User: The target is a DNA-binding response regulator from Bacillaceae.

Target sequence: MGKRILVAEDEVRISHLLKMYLERETYTVELVADGELALKKALSESFDLIILDILMPGRDGFSVLEEVRKTKTTPVIMLSAKGESQDLKRGEELGANEYILKPFSPRDVVTKINALLS

Starting binder: HKKEIKQKFDIITMAMIKYFYKNPEKMNEEVGDAFDEAFTALIDDDASPKKKLKAVKKLIKVLKKHTKDKEGKKFIKALEKLVKKIEKLAQ

Here is the predicted structure of the unmutated complex.
């Protein structure tokens, strides 16, 4: 694999689990817990996929997605605490590639990521 | 005791992640199925302590079937100790 994934998530249990599962798939994973840092890295570095929690300190995930989409087509998966219809529609309008609802199965996340990067 | 119960489930969650991060070869298909079920329950804020305990106990049972080494047995004992503490707090 060798592909790089940015995971923007402030919940340590979730971010560390995602890192564990994705590294087993041979991806390189970078974790950030802050929306402003997530945006800075997404714009200044090259990632093959971004996992982006909606609720984060600093800048929310929708704002990060909106800014990233001004210059990049990198696949983005949004993490949502609930399947709110407004959040799903807003993410689709802003250019998210997939949504994952919390709580989630780690294997389902890996399956979605593998499919996007295949 | 609600706060204390949550803290102990968080300790279980992080211990599970740490153990399998260090020991990726220990997660075969049956262990992986039980781990996935336990983690999903542990991060579900709407899941009852009873549901979370059930999933963790299932993982412990599956780990006992597949674990032969000292480190793994120590991990299992740590999980069992936390489960018993949660059960006492939930009484």
């Amino acid at each position: 694999m060798g592909k790089r994934i940015l995971v923007a998530e402030d919940e340590v249990r979730i971010s560390h689990l995602l890192k564990m599962y994705l590294e087993r798939e041979t991806y390189t994973v970078e974790l950030v817990a802050d929306g402003e840092l997530a945006l800075k890295k997404a714009l200044s570095e090259s990632f093959d996929l971004i996992i982006l929690d909606i609720l984060m300190p600093g800048r929310d995930g929708f704002s990060v997605l909106e800014e990233v989409r001004k210059t990049k087509t990198t696949p983005v998966i949004m993490l949502s605490a609930k399947g709110e219809s407004q959040d799903l529609k807003r993410g689709e309008e802003l250019g998210a590639n997939e949504y994952i609802l919390k709580p989630f199965s780690p294997r389902d996340v890996v399956t979605k990521i593998n499919a996007l990067l295949s | 005791h609600k706060k204390e119960i949550k803290q102990k489930f968080d300790i279980i969650t992080m211990a599970m992640i740490k153990y399998f991060y260090k020991n990726p070869e220990k997660m075969n298909e049956e262990v992986g199925d039980a781990f996935d079920e336990a983690f999903t329950a542990l991060i579900d804020d709407d899941a009852s302590p009873k549901k979370k305990l059930k999933a963790v106990k299932k993982l412990i049972k599956v780990l006992k079937k597949h674990t032969k080494d000292k480190e793994g047995k120590k991990f299992i004992k740590a999980l069992e100790k936390l489960v018993k503490k949660i059960e006492k707090l939930a009484q």

Reply: All structures and outcomes here are computational predictions of the binding interface, not measurements.

User: Binder Asp33 forms a salt bridge with target Arg107, and binder Ile43 rests against target Pro103. Does D33N+I43V make this binder stickier?

Reply: No, it is predicted to be far less sticky. Asn33 offers target Arg107 only a hydrogen bond, and Val43 meets target Arg13 instead of Pro103. The lost charge and the shorter side chain may both contribute.

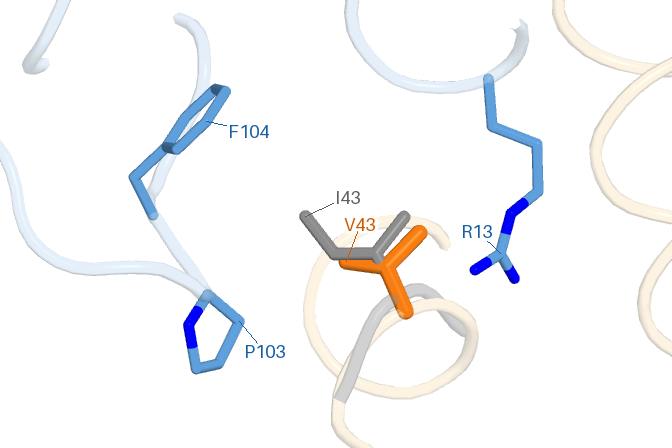
I43V beside target Arg13, Pro103 and Phe104, with the old side chain gray, the new one orange and target residues blue. Each close-up shows one of several predicted models, with close polar atoms joined by dashes; the text follows the consensus of the predictions, so the two can differ.

User: Binder Ile17 touches target Arg13, His16 and Leu17, while binder Glu29 grazes target Arg107. Claim: the I17P+E29I mutant binds better than the parent. Agree or disagree?

Reply: Disagree; modelled binding is far worse. No reliable pose emerges, so its contacts are unknown. Proline lacks a backbone amide hydrogen and plausibly disrupts the binder's first helix.

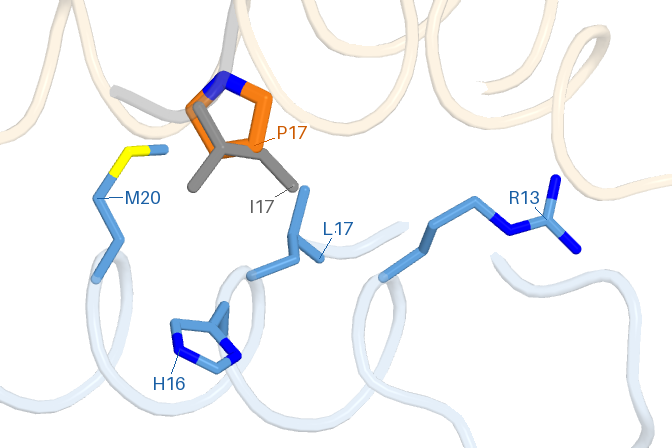
I17P, overlaid on the parent's pose, beside target Arg13, His16, Leu17 and Met20.

User: Gly32, in the binder's second helix, makes a backbone hydrogen bond to target Arg107. Can G32E out-bind the parent?

Reply: Yes, it is predicted to, and it becomes the parent. Glu32 lies against target Arg107 and forms a salt bridge with target Arg24, while binder Asp36 gains one with Arg107. An acid probably suits this spot between positive charges.

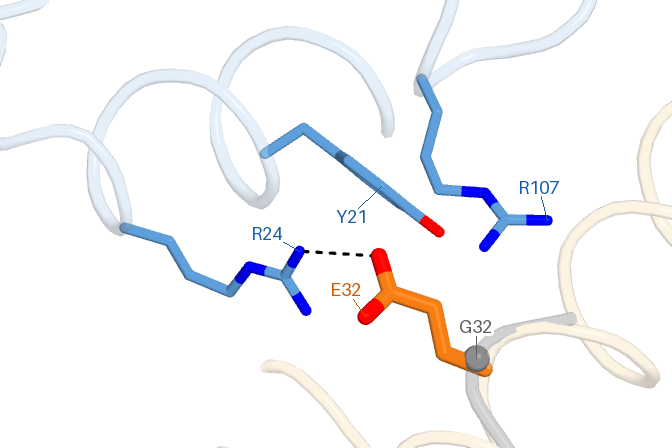
G32E with target Tyr21, Arg24 and Arg107.

User: Binder Glu32 now pairs with target Arg24, while binder Lys74, in helix four, has no stable target contact. Does E32K+K74A raise, lower or preserve binding?

Reply: It lowers predicted binding. Lys32 still touches target Arg107, but the bridge to Arg24 is gone. Charge reversal is the likelier cause, though this mutant cannot separate the swaps.

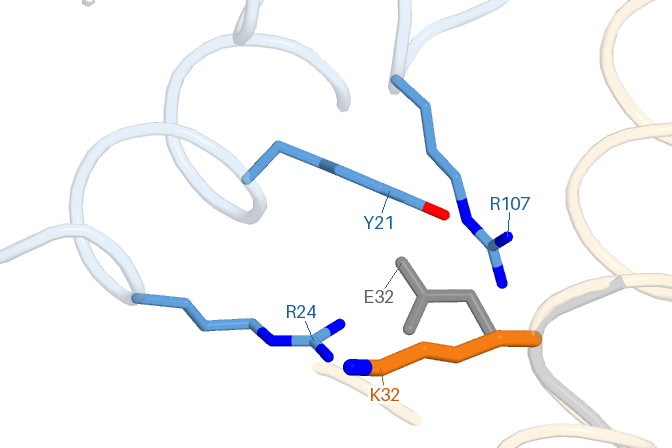
E32K near target Tyr21, Arg24 and Arg107.

User: Characterise the outcome of E32K alone, replacing the same bridging glutamate.

Reply: Computed binding is impaired. The bridge to target Arg24 again disappears, and the decline does not need K74A. The target's arginines probably repel the lysine.

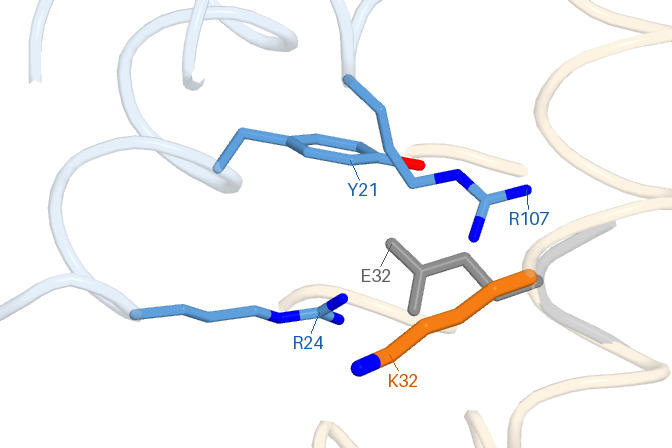
The single swap E32K with target Tyr21, Arg24 and Arg107.

User: Asp46, in a binder loop, forms a salt bridge with target Lys82. Does D46E make the binder stickier?

Reply: No, it is modelled as about equally sticky, and the parent stays. Glu46 holds no lasting target contact, suggesting that this bridge adds little.

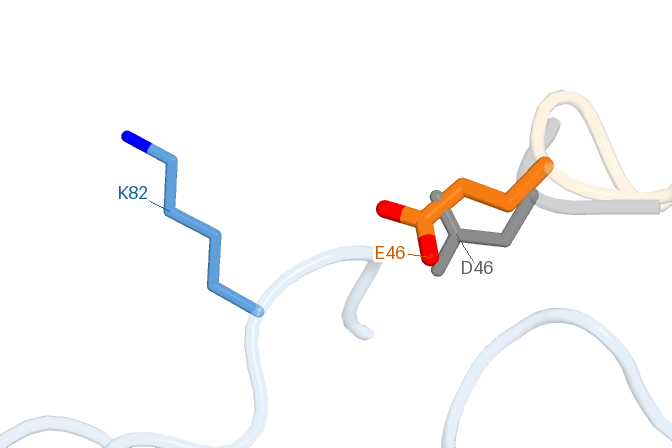
D46E and target Lys82.

User: Binder Asp10 pairs with target Arg13, and binder Ile17 contacts target Arg13, His16 and Leu17. Claim: D10N+I17Y is a better binder than the parent. Agree?

Reply: Disagree; it is predicted to bind far worse. Asn10 trades the salt bridge for a hydrogen bond, and Tyr17 touches target His16 and Met20, leaving Arg13 and Leu17. The ring may be too bulky here, though the lost charge could also matter.

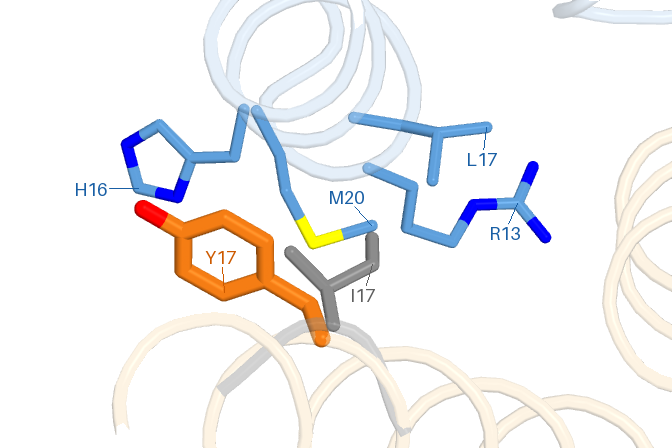
I17Y among target Arg13, His16, Leu17 and Met20.

User: Binder Asp33 bridges to target Arg107, and the binder's loop residue Asp44 leans on target Pro103. Can D33W+D44L out-bind the parent?

Reply: No, it falls far short in the prediction. Trp33 and Leu44 touch the same partners, but the salt bridge is lost, as is binder Asp36's hydrogen bond to target Ser105. Hydrophobic bulk seems a poor substitute for these polar interactions.

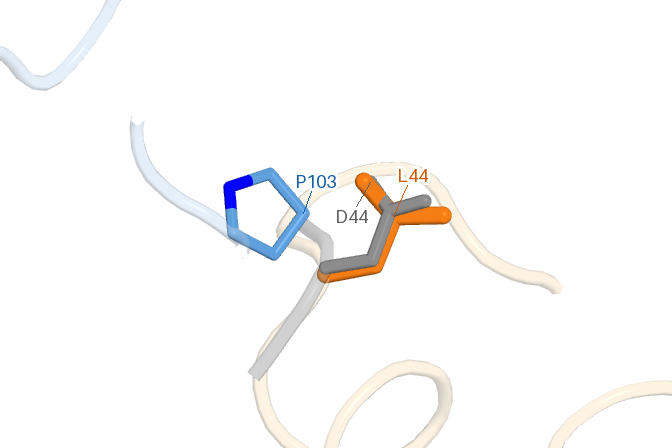
D44L next to target Pro103.

User: Binder Ile17 sits against target Arg13, His16 and Leu17, and binder Asp44 against target Pro103. Indicate whether I17V+D44E raises, lowers or preserves binding.

Reply: It lowers modelled binding. Glu44 keeps its contact, while Val17 retains target His16 and Leu17 but loses Arg13. Valine may underfill the site, although neither swap is isolated.

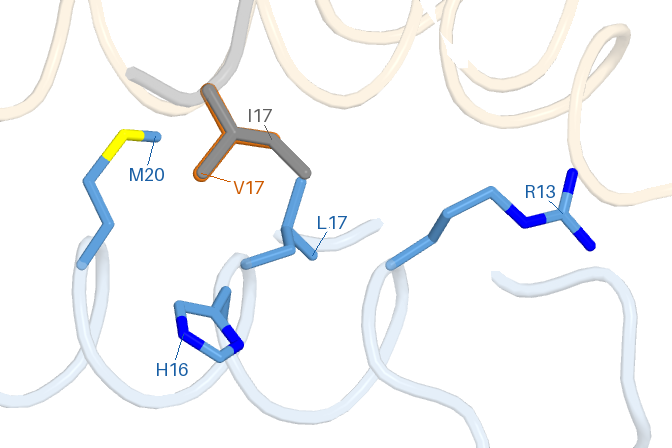
I17V facing target Arg13, His16, Leu17 and Met20.

User: Binder Glu32 bridges to target Arg24. Binder Asp36 hydrogen-bonds to target Ser105 and the Arg107 backbone, and pairs with that arginine's charge. Characterise the outcome of E32R+D36Y.

Reply: Predicted binding is severely impaired, and the mutant cannot be placed with confidence. Putting a positive charge and a large ring where acids faced the target's arginines probably spoils both attraction and fit.

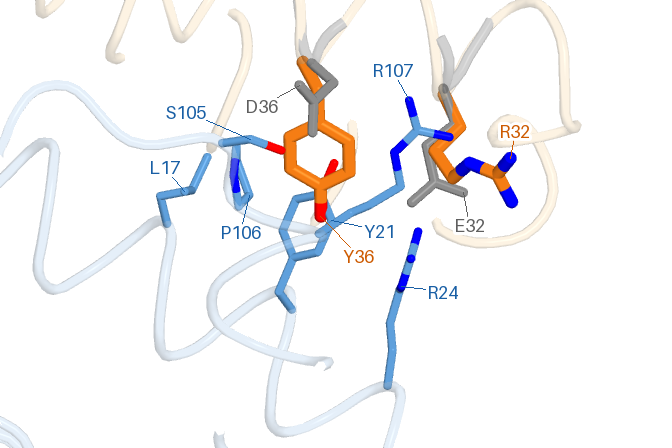
E32R+D36Y, overlaid on the parent's pose, with target Tyr21, Arg24, Ser105 and Arg107.

User: In helix one, binder Thr13 touches target Arg13, and binder Ile17 touches target Arg13, His16 and Leu17. Does T13F+I17L make the binder stickier?

Reply: Yes, it is predicted to be stickier, and both swaps enter the parent. Phe13 covers target Arg13 and Leu17, while binder Leu17 reaches target His16, Leu17 and Met20. Binder Phe20 also gains target Tyr21 and Arg24, and binder Glu29 bridges to target Arg107. These gains apparently outweigh the loss of binder Asp10's salt bridge.

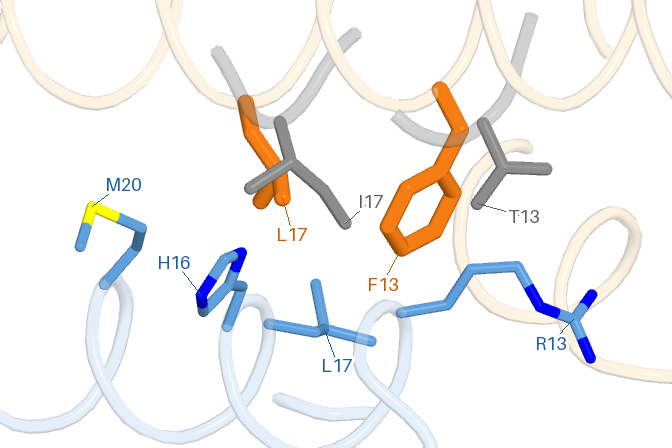
T13F+I17L with target Arg13, His16, Leu17 and Met20.

User: Binder Leu17 contacts target His16, Leu17 and Met20, and binder Ile43 now nestles against target Leu17, Pro103 and Phe104. Claim: L17M+I43T binds better than the parent. Agree or disagree?

Reply: Disagree; computed binding is far worse. Met17 keeps the same partners, but Thr43 only brushes target Arg13 and Pro103. Lost hydrophobic packing at binder position 43 is the likelier explanation, without clearing methionine.

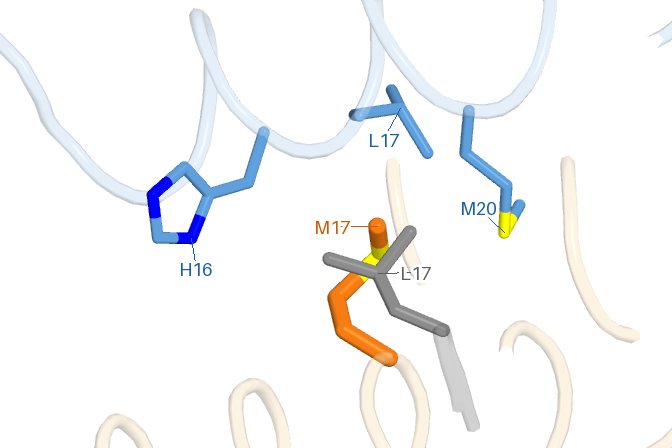
L17M beside target His16, Leu17 and Met20.

User: Binder Asp36 hydrogen-bonds to target Ser105 and the Arg107 backbone, while binder Asp44 touches target Pro103. Can D36M+D44V out-bind the parent?

Reply: No, it is expected to fall far short. Val44 keeps its partner, but Met36 lies against target Tyr21 and Pro106, and the pose shifts. Aspartate's hydrogen bonds probably help hold the binder in register.

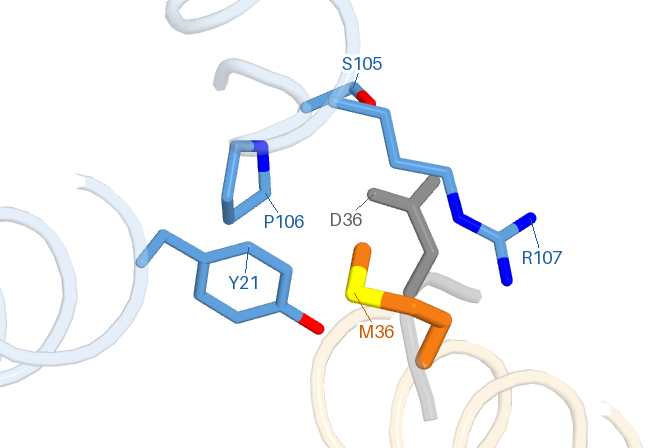
D36M with target Tyr21, Ser105, Pro106 and Arg107.

User: Binder Glu29 pairs with target Arg107, near those same bonds from binder Asp36. Does E29H+D36P raise, lower or preserve binding?

Reply: It sharply lowers predicted binding. His29 has no persistent contact, and Pro36 touches target Arg107 without the hydrogen bonds. Proline may also distort the binder's second helix.

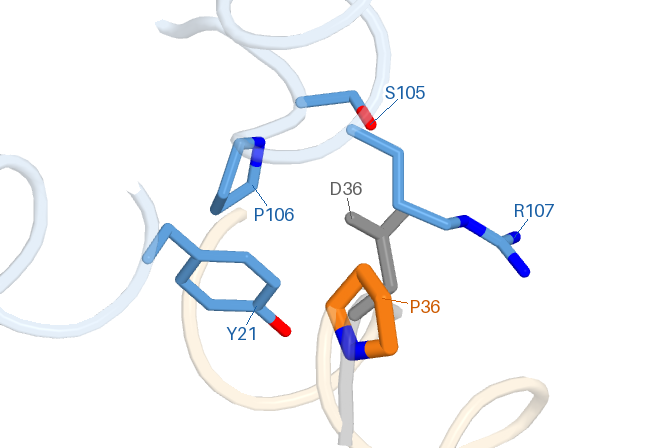
D36P near target Tyr21, Ser105, Pro106 and Arg107.

User: Binder Phe13 covers target Arg13 and Leu17, and binder Glu29 bridges to target Arg107. Characterise the outcome of F13L+E29Y.

Reply: Modelled binding is greatly impaired. Leu13 reaches only target Arg13, and Tyr29 finds no steady partner. Reduced hydrophobic coverage and the missing salt bridge could each be responsible.

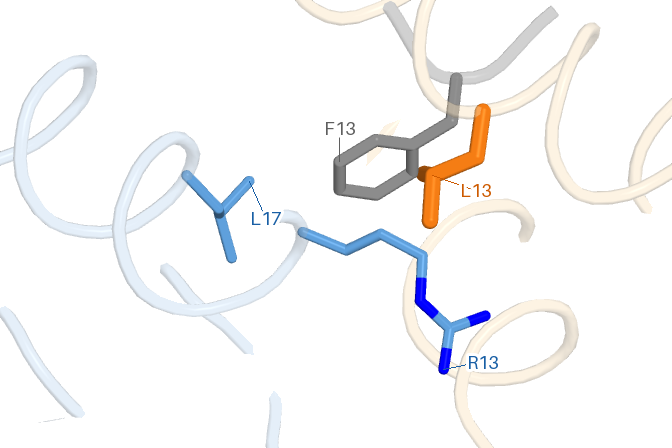
F13L against target Arg13 and Leu17.

User: Binder Phe20 lies against target Tyr21 and Arg24, while binder Pro24, in the following loop, has no stable contact. Does F20M+P24G make the binder stickier?

Reply: Yes, stickier by prediction, and this mutant becomes the parent. Binder Met20 keeps both partners and adds target Met20, which binder Phe39 now touches too. Gly24 just grazes target Arg24. A flexible side chain, a looser loop or both may let the surfaces settle together.

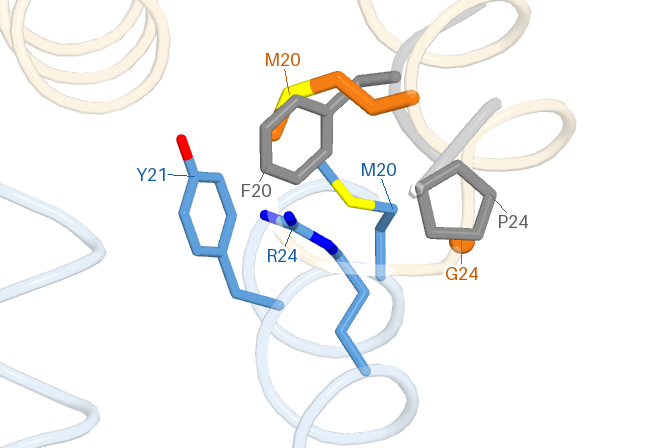
F20M+P24G with target Met20, Tyr21 and Arg24.

User: Binder Tyr21 rests on target Met20 and hydrogen-bonds to target Glu23; binder Phe35 skims target Tyr21. Claim: Y21W+F35K binds better than the parent. Agree?

Reply: Disagree; it is predicted to bind worse. Trp21 keeps target Met20 but loses the hydrogen bond, and Lys35 brings a positive charge close to target Arg24. That repulsion is a plausible cause.

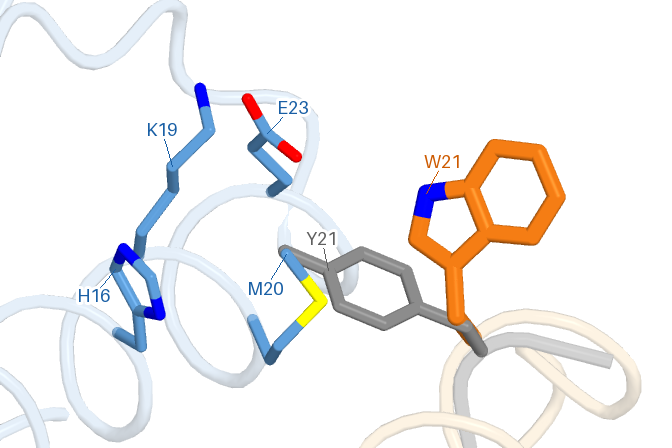
Y21W among target His16, Lys19, Met20 and Glu23.

User: Binder Asp10 now hardly reaches target Arg13, while binder Met20 contacts target Met20, Tyr21 and Arg24. Can D10A+M20Q out-bind the parent?

Reply: No, its computed binding falls short. Ala10 has no steady contact. Gln20 touches target Met20 and Arg24 and hydrogen-bonds to target Tyr21, but binder Tyr21 loses its bond to target Glu23. This patch may prefer a nonpolar partner, though D10A could contribute.

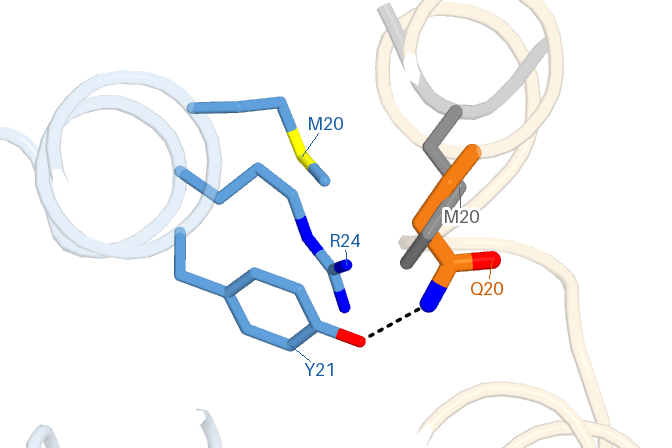
M20Q beside target Met20, Tyr21 and Arg24.

User: Binder Asp10 skims target Arg13, and binder Tyr21 engages target Met20 and Glu23. Indicate whether D10N+Y21K raises, lowers or preserves binding.

Reply: It roughly preserves predicted binding, so the parent stays. Asn10 still skims target Arg13, while Lys21 scarcely meets target Met20 and lacks the Glu23 bond. The thinner contacts do not explain the tie, but it suggests that bond is dispensable.

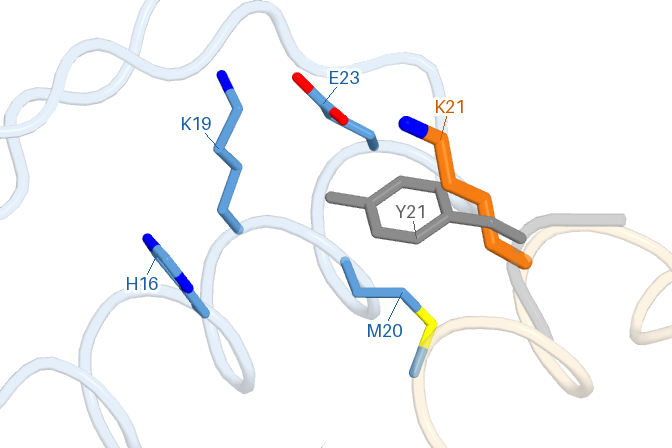
Y21K near target His16, Lys19, Met20 and Glu23.

User: Which design is best overall?

Reply: The one carrying T13F+I17L+F20M+P24G+G32E, which has a confidently modelled interface and is predicted to bind far better than the start.

Final sequence: HKKEIKQKFDIIFMAMLKYMYKNGEKMNEEVEDAFDEAFTALIDDDASPKKKLKAVKKLIKVLKKHTKDKEGKKFIKALEKLVKKIEKLAQ

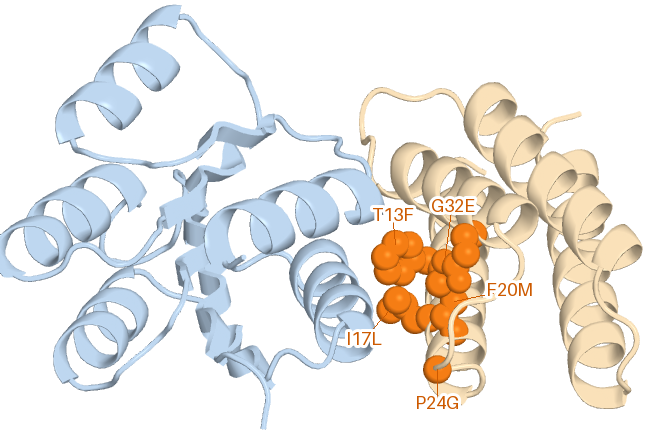
The whole final complex, with the target pale blue, the binder pale orange and side chains that differ from the start as orange spheres.

User: What does this target want from a binder?

Reply: The predictions favor hydrophobic coverage around target Leu17, Met20 and Tyr21, supplied by binder Phe13, Leu17, Met20 and Phe39, with binder Ile43 extending it to target Pro103 and Phe104. They also favor acids along the binder's second helix: Glu32 facing target Arg24, Glu29 and Asp33 facing target Arg107, and Asp36 hydrogen-bonding to target Ser105 and the Arg107 backbone. Binder position 32 has the cleanest evidence, since most other swaps come in pairs.

Binder positions 10, 21 and 46 appear to tolerate some change. Elsewhere on the binder, the predictions argue against positive charges at 32 or 35, replacing those helix-two acids, smaller side chains at 13 or 43, valine or tyrosine at 17, a polar residue at 20, and proline within either contacting helix.